The target is a PRC-barrel domain-containing protein from Cyanophyceae.

Target sequence (residues named without a prefix): MFNIGDYVLNQQNGYLGKVIGYGHQLIDNVYTTTLQVLVAENENSQKRELVIEDIISAWTLNVAN

Starting antibody Fv (heavy chain H:, light chain L:, each numbered sequentially): VH: QVQLVQSGAEVKKPGSSVKVSCKASGGSSNLYVDSWVRQAPGQGLEYLGWIVAVADTAKYNEKFKGRVTITADKSTSTAYMELSSLRSEDTAVYYCARRWAMPTPDDDGFKYWGQGTMVTVSS VL: DVVMTQSPLSLPVTLGQPASISCRSSQSLLLSFDITYLGWFQQRPGQSPRRLIYKASNLDSGVPDRFSGSGSGTDFTLKISRVEAEDVGVYYCMQNRKFPHTFGQGTKLEIK

Predicted starting complex, target first:
């Protein structure tokens, strides 16, 4: 279970971001709960924020600083 | 722009290990993912694994059965890939590639590749 | 592992003519917001791979606009509107939806 504001790492592709919500998707004909993750700007970008969504099992808490 | 420079070619005997380095220059962020990919002579590309530098978290293709270790030294912006218990079928060019761990719609980096490191495994 | 299948594997093309390369994944690469984890890479003879297309249809910076990508889900296409001599090389699709990331077999483009 993830909380809004948790920092998370996607174990499939290495994306990092902050949890902003939950969603649902049809994946391989199965309605699957997803995590909606806001990717923070990096130092080389002044572009808009990006939301990435993936199934809950793809994410793990990133508690290291 | 980021540039990735890899260590030089190596000739190894079966059963030994090789450690290839990949040094980045031109970047100042530790929010990157370094990937390792290999290409046997005349063949396609095969993914070995990645490391997320800021999280110090690596993931490896199970095909290699724990023979691959990927590490990073953030202070020198250098990633390392070590392949142990070398076999002749490990003969390949080994590439590193870098992207941002937090991509944006306009800058999904993964376009930065090293020049490749030829590793030859022969008796 | 997600299997990526390219067609054709060999593609001789007349200079100035269009080329089309197909890539099919064994699993959907689509998630919400129409994000598709599919890239196209070019490898010129003797060189490292270079990314051309990301997220199925986005042209990477510095890539000529004669290249385009399309498709979603499991079926993807890379097109070159007018093949030039510098386009000779091997083209790979790659998925980064699931670990381990996997490549197609490659399509060798040659000028005939």
């Amino acid at each position: 279970m993830f909380n809004i504001g948790d920092y998370v790492l996607n174990q499939q592709n290495g994306y990092l971001g902050k949890v902003i919500g939950y969603g649902h998707q049809l994946i391989d004909n199965v309605y699957t709960t997803t995590l909606q993750v806001l990717v923070a700007e990096n130092e080389n970008s002044q572009k808009r924020e990006l939301v990435i969504e993936d199934i809950i099992s793809a994410w793990t808490l990133n508690v290291a600083n | 722009q980021v540039q990735l420079v890899q260590s030089g070619a190596e000739v190894k005997k079966p059963g030994s290990s090789v450690k290839v380095s990949c040094k980045a220059s031109g970047g100042s962020s530790n929010l990157y993912v370094d990937s390792w990919v290999r290409q046997a002579p005349g063949q396609g590309l095969e993914y070995l694994g990645w490391i997320v530098a800021v999280a110090d978290t690596a993931k490896y293709n199970e095909k290699f059965k724990g023979r691959v270790t990927i590490t990073a030294d953030k202070s020198t912006s250098t990633a390392y890939m070590e392949l142990s218990s070398l076999r002749s079928e490990d003969t390949a060019v080994y590439y590193c590639a870098r992207r941002w761990a937090m991509p944006t719609p306009d800058d999904d980096g993964f376009k930065y590749w090293g020049q490749g490191t030829m590793v030859t495994v022969s008796s | 592992d997600v299997v990526m299948t390219q067609s054709p594997l060999s593609l001789p093309v007349t200079l100035g003519q269009p080329a089309s390369i197909s890539c099919r994944s064994s699993q959907s690469l689509l998630l919400s917001f129409d994000i598709t984890y599919l890239g196209w890479f070019q490898q010129r003879p003797g060189q490292s791979p270079r990314r051309l297309i990301y997220k199925a249809s986005n042209l990477d910076s510095g890539v000529p606009d004669r290249f385009s990508g399309s498709g979603s889900g499991t079926d993807f296409t890379l097109k070159i509107s007018r093949v030039e001599a510098e386009d000779v090389g091997v083209y790979y699709c790659m998925q980064n939806r699931k670990f381990p990331h996997t490549f197609g077999q490659g399509t060798k483009l040659e000028i005939k």

All structures here are predicted, and the binding outcomes are computed from them rather than measured.

## Mutant 1

H:Leu31 has no stable target contact, while H:Met102 rests against Leu16. What does H:p.Leu31Asp + H:p.Met102Gln do?

Result: Predicted affinity increases, and this mutant becomes the parent sequence. Both new residues touch Leu16, and L:His101 gains a hydrogen bond to the Gln12 backbone. Fuller coverage of Leu16 may help, though neither replacement is tested alone.

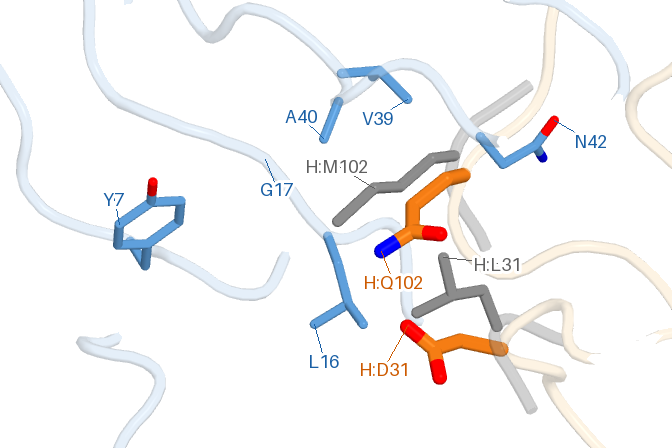
H:p.Leu31Asp + H:p.Met102Gln near Leu16, with old side chains gray, new ones orange and target residues blue. Here and below, any dashes link polar atoms that lie close in one sampled model; the text goes by what most predictions agree on, which may be fewer bonds.

## Mutant 2

H:Asp106 forms a salt bridge with Arg48, and H:Asp108 grazes Tyr15. How does H:p.Asp106Arg + H:p.Asp108Gly fare?

Result: Predicted affinity decreases. Neither new residue holds a target contact. Arginine probably hurts by putting a positive charge where a negative one paired with Arg48.

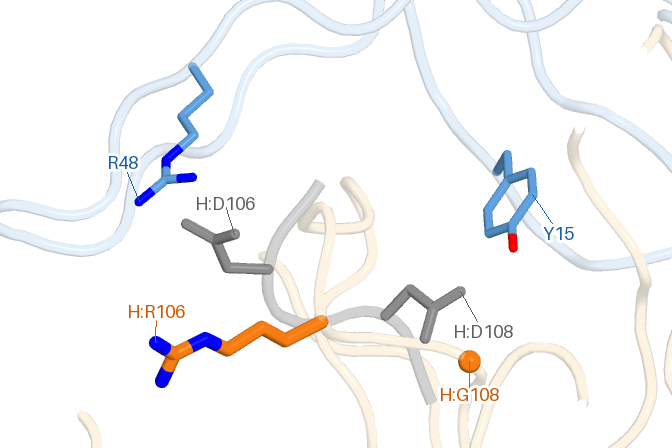
H:p.Asp106Arg + H:p.Asp108Gly with target Tyr15 and Arg48.

## Mutant 3

Neither H:Ser29 nor H:Asp56 consistently touches the target. Does H:p.Ser29Tyr + H:p.Asp56Ser matter?

Result: Predicted affinity decreases. Both positions remain out of contact, and H:Arg99 shifts its packing from Asn13 to Tyr15. The contacts offer no clear explanation.

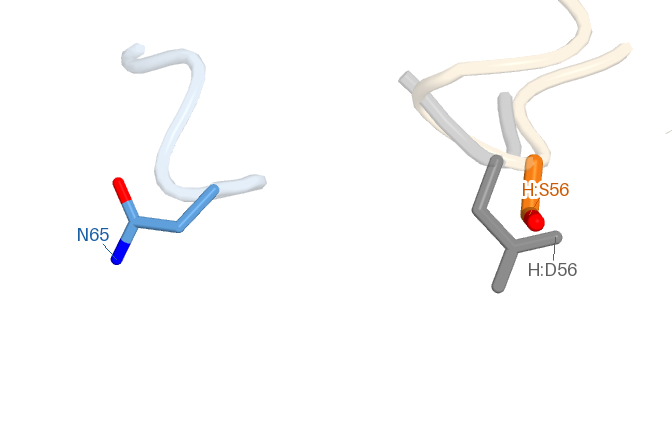
H:p.Asp56Ser with target Asn65.

## Mutant 4

L:Leu31 lies against Glu53 and Asp54, and L:Tyr37 against Tyr15. What follows from L:p.Leu31His + L:p.Tyr37His?

Result: The pair decreases predicted affinity. L:His31 touches Ile52 and hydrogen-bonds to the Glu53 backbone but leaves Asp54. L:His37 keeps Tyr15, while L:His101 loses its bond to Gln12. The new polar contact may not repay these losses.

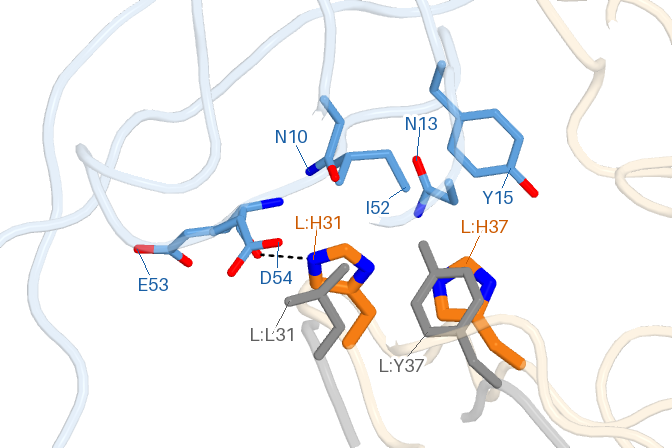
L:p.Leu31His + L:p.Tyr37His with target Tyr15, Ile52, Glu53 and Asp54.

## Mutant 5

L:Leu31 touches Glu53 and Asp54, while L:Phe99 lies against Gln12 and bonds to it through its own backbone. What about L:p.Leu31Asn + L:p.Phe99Thr?

Result: Predicted affinity decreases. L:Asn31 bonds to the Glu53 backbone and L:Thr99 adds a bond to the Gln12 backbone, but both positions lose their packing. Hydrogen bonds must compete with water and may be worth less here than nonpolar bulk.

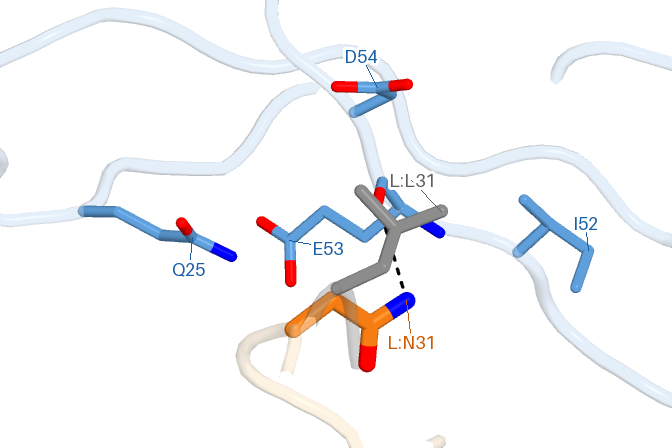
L:p.Leu31Asn near target Glu53 and Asp54.

## Mutant 6

Beside L:Leu31 and its contacts with Glu53 and Asp54, L:Ser32 bonds to the Glu53 backbone. How does L:p.Leu31His + L:p.Ser32Lys compare with the parent sequence?

Result: Predicted affinity decreases, despite a salt bridge from L:Lys32 to Glu53. L:His31 engages Ile52 and Glu53. Every mutant lacking this leucine loses its Asp54 contact, which suggests that its fit matters.

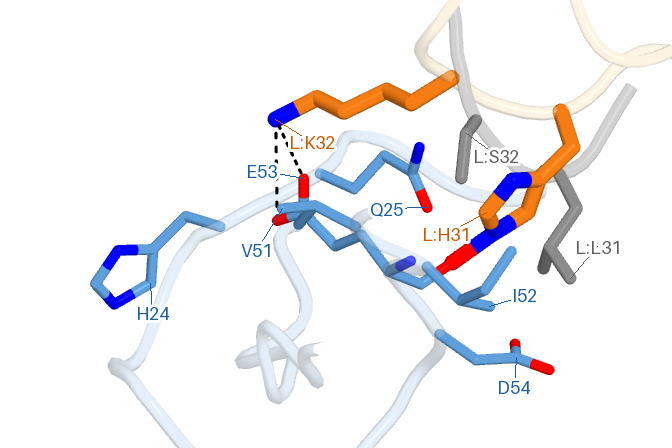
L:p.Leu31His + L:p.Ser32Lys along target Ile52, Glu53 and Asp54.

## Mutant 7

In the third heavy-chain binding loop, H:Pro103 sits on Tyr15 and Val39, and H:Pro105 on Arg48 and Leu50. What happens with H:p.Pro103Leu + H:p.Pro105Gly?

Result: There is a decrease in predicted affinity. H:Leu103 keeps only Tyr15, and H:Gly105 has no lasting contact. The proline rings probably supply both nonpolar surface and loop stiffness.

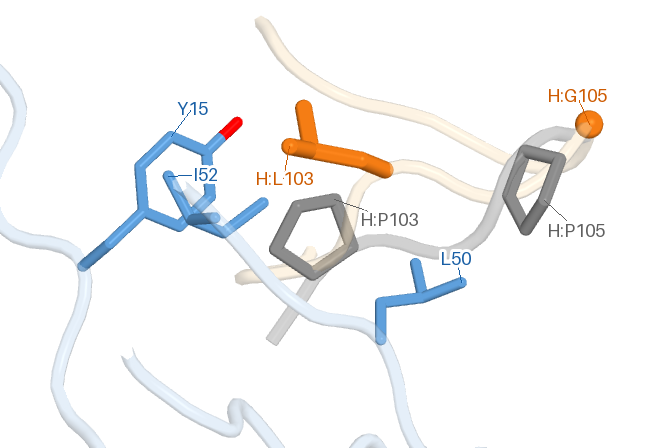
H:p.Pro103Leu + H:p.Pro105Gly near target Tyr15 and Leu50, with the old binder overlaid on the new pose.

## Mutant 8

H:Trp50 covers the target from Gln11 to Gly14 and bonds to the Gln12 backbone. H:Asp108 only brushes Tyr15. What is the effect of H:p.Trp50Gln + H:p.Asp108Met?

Result: Predicted affinity decreases. H:Met108 gains Tyr15 and Leu50, but H:Gln50 hardly reaches the target. Losing the broad indole ring likely outweighs the new contacts.

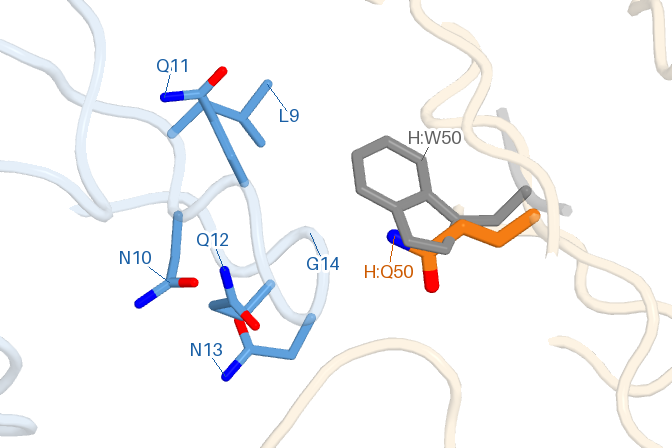
H:p.Trp50Gln beside target Leu9 through Gly14.

## Mutant 9

H:Ala55 skims Leu9, Leu16 and Asn62, and L:Ser32 bonds to the Glu53 backbone. Which way does H:p.Ala55Asn + L:p.Ser32Tyr go?

Result: This mutant decreases predicted affinity. H:Asn55 bonds to Asn62 and touches Ala64. L:Tyr32 reaches Gln25, Ile27 and Asp54 but gives up the Glu53 bond, which a small hydroxyl side chain may be better placed to make.

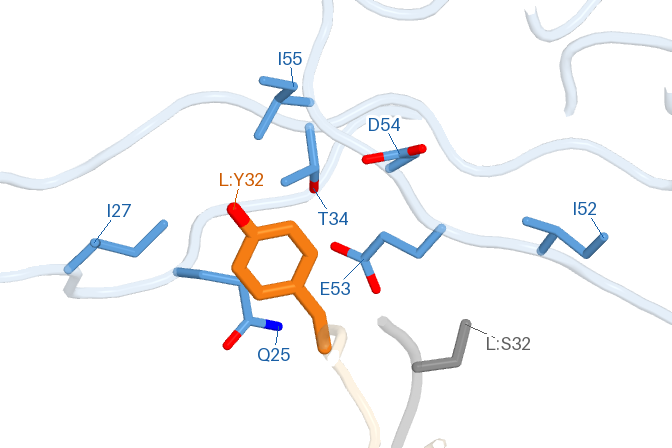
L:p.Ser32Tyr among target Gln25, Ile27, Glu53 and Asp54.

## Mutant 10

H:Val52 nestles against Leu9, Gly14 and Leu16. H:Arg99 touches Asn13 and bonds to its backbone. What does H:p.Val52Leu + H:p.Arg99Pro bring?

Result: Predicted affinity decreases sharply. The complex cannot be modelled reliably, so the new contacts are unknown. Leucine may crowd a snug site, proline may distort the loop, or both.

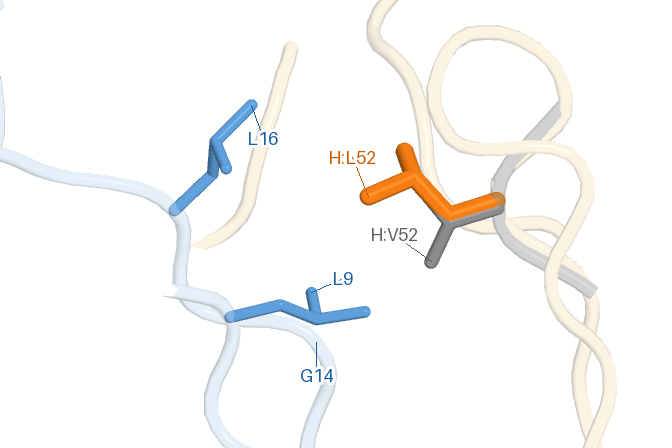
H:p.Val52Leu with target Leu9, Gly14 and Leu16.

## Mutant 11

H:Arg99 engages Asn13, and L:Ser32 the Glu53 backbone. How does H:p.Arg99Ser + L:p.Ser32Thr turn out?

Result: Predicted affinity increases, and both replacements join the parent sequence. H:Ser99 makes no stable contact, so arginine's hold on Asn13 appears dispensable. L:Thr32 hydrogen-bonds to Glu53 and presses against it and Gln25. Its extra methyl group plausibly adds packing while the hydroxyl is preserved.

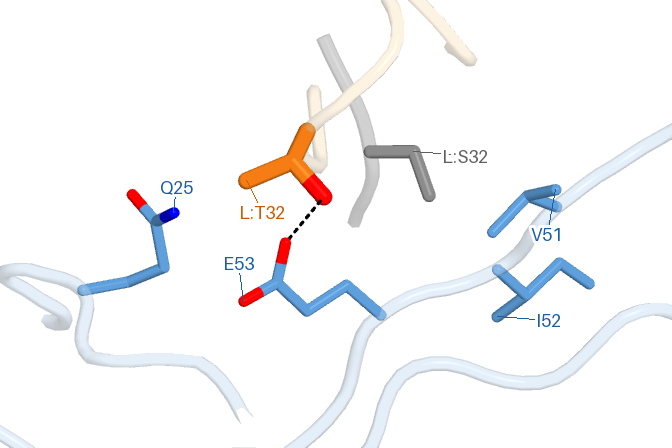
L:p.Ser32Thr near target Gln25 and Glu53.

## Mutant 12

H:Val54 lightly touches Leu16, and H:Pro105 leans on Arg48 and Leu50. What comes of H:p.Val54Tyr + H:p.Pro105Glu?

Result: Predicted affinity decreases. H:Tyr54 merely grazes Leu16 and Asn62, and H:Glu105 brushes Lys47 and Arg48 without a salt bridge. Nearby opposite charges seem a poor substitute for proline's fit.

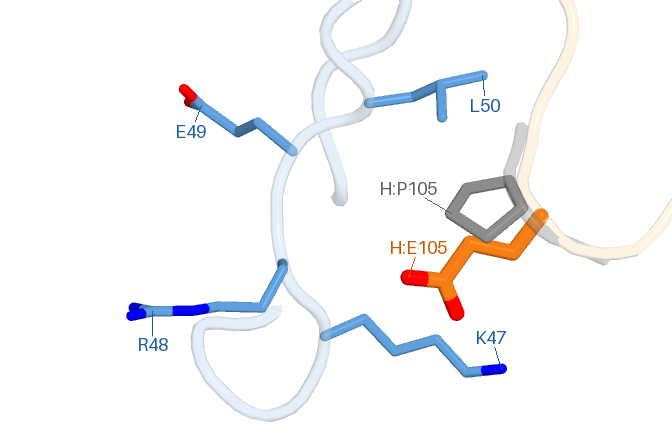
H:p.Pro105Glu beside target Lys47, Arg48 and Leu50.

## Mutant 13

H:Phe110 has no regular target contact, while L:Phe33 rests on Val51 and Glu53. What changes with H:p.Phe110Ile + L:p.Phe33Tyr?

Result: The pair increases predicted affinity and enters the parent sequence. L:Tyr33 keeps the ring's contacts and adds a hydrogen bond to Glu53. H:Ile110 stays out of contact, but H:Asp108 and the H:Gly109 backbone now bond to Tyr15, and L:Arg97 forms a salt bridge with Asp28. The added hydroxyl, a resettled heavy-chain loop, or both could be responsible.

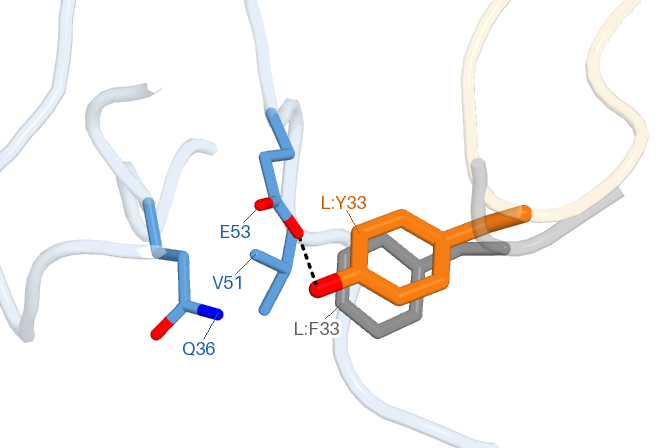
L:p.Phe33Tyr with target Gln36, Val51 and Glu53.

## Mutant 14

H:Lys59 bonds to the Gln11 backbone, and H:Pro103 contacts Tyr15 and Val39. Where does H:p.Lys59Asn + H:p.Pro103Met lead?

Result: Predicted affinity decreases. H:Asn59 preserves the bond, while H:Met103 keeps Tyr15 and trades Val39 for Leu50 and Ile52. H:Gln102 loses Leu16 and H:Gly109 its bond to Tyr15, suggesting that proline helps position the surrounding loop.

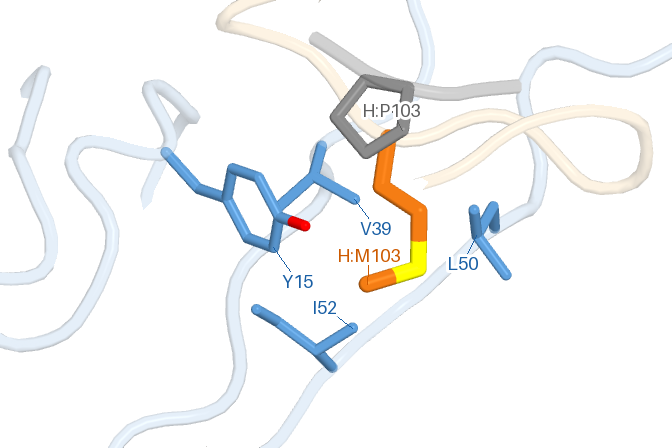
H:p.Pro103Met among target Tyr15, Val39, Leu50 and Ile52.

## Mutant 15

L:Thr32 touches Gln25 and Glu53 and bonds to the latter's backbone, while L:Asn96 bonds to Tyr15. What does L:p.Thr32Ser + L:p.Asn96Ser do?

Result: Predicted affinity decreases. L:Ser32 keeps Glu53 but loses Gln25, and L:Ser96 only skims Asn13. The H:Gly109 bond to Tyr15 and the L:Arg97 bridge to Asp28 also disappear, although H:Asp106 pairs with Arg48. Both serines may be too small for their sites.

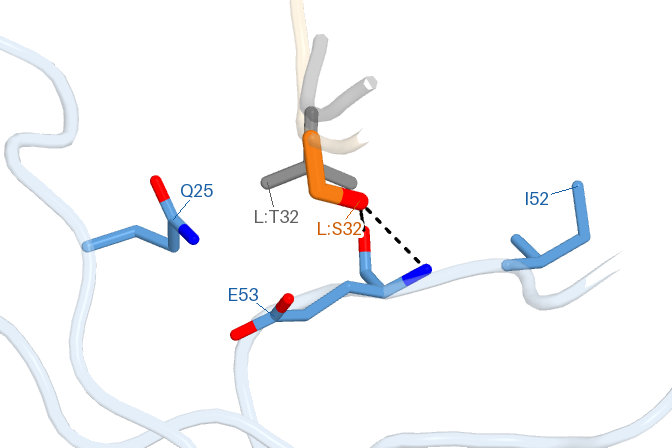
L:p.Thr32Ser near target Gln25 and Glu53.

## What the predictions favor

Mutant 13 is the best design overall, with a large increase in predicted affinity over the start and a confidently modelled interface. It carries H:p.Leu31Asp + H:p.Arg99Ser + H:p.Met102Gln + H:p.Phe110Ile + L:p.Ser32Thr + L:p.Phe33Tyr.

Final sequence: VH: QVQLVQSGAEVKKPGSSVKVSCKASGGSSNDYVDSWVRQAPGQGLEYLGWIVAVADTAKYNEKFKGRVTITADKSTSTAYMELSSLRSEDTAVYYCARSWAQPTPDDDGIKYWGQGTMVTVSS VL: DVVMTQSPLSLPVTLGQPASISCRSSQSLLLTYDITYLGWFQQRPGQSPRRLIYKASNLDSGVPDRFSGSGSGTDFTLKISRVEAEDVGVYYCMQNRKFPHTFGQGTKLEIK

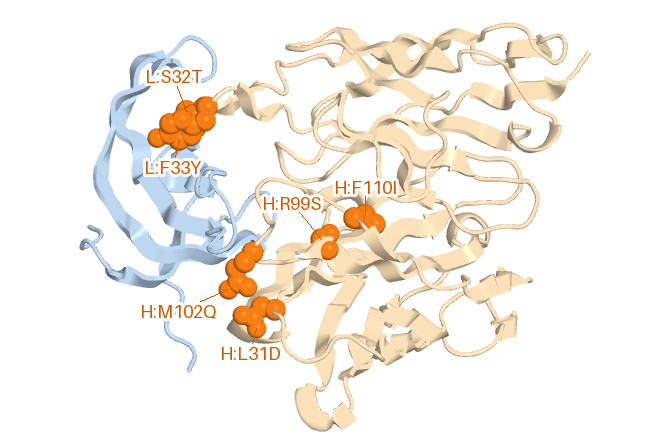
The final complex, with the target pale blue, the binder pale orange and side chains that differ from the start as orange spheres.

Because the replacements come in pairs, preferences at single positions are inferences. Along the target's Leu9 to Leu16 stretch, the predictions favor a broad aromatic at H:Trp50, a compact hydrophobe at H:Val52 and a ring at L:Phe99, with H:Asp31 and H:Gln102 against Leu16. Around Tyr15, they favor hydrogen bonds from L:Asn96, H:Asp108 and the H:Gly109 backbone, with rigid H:Pro103 and H:Pro105 reaching Val39 and Leu50.

At the acidic Glu53 and Asp54 patch, they favor nonpolar L:Leu31 beside L:Thr32 and L:Tyr33, which each combine packing with a hydroxyl. They disfavor removing the loop prolines, reversing the charge facing Arg48, combining leucine at H:52 with proline at H:99, and giving up close packing for an extra polar contact.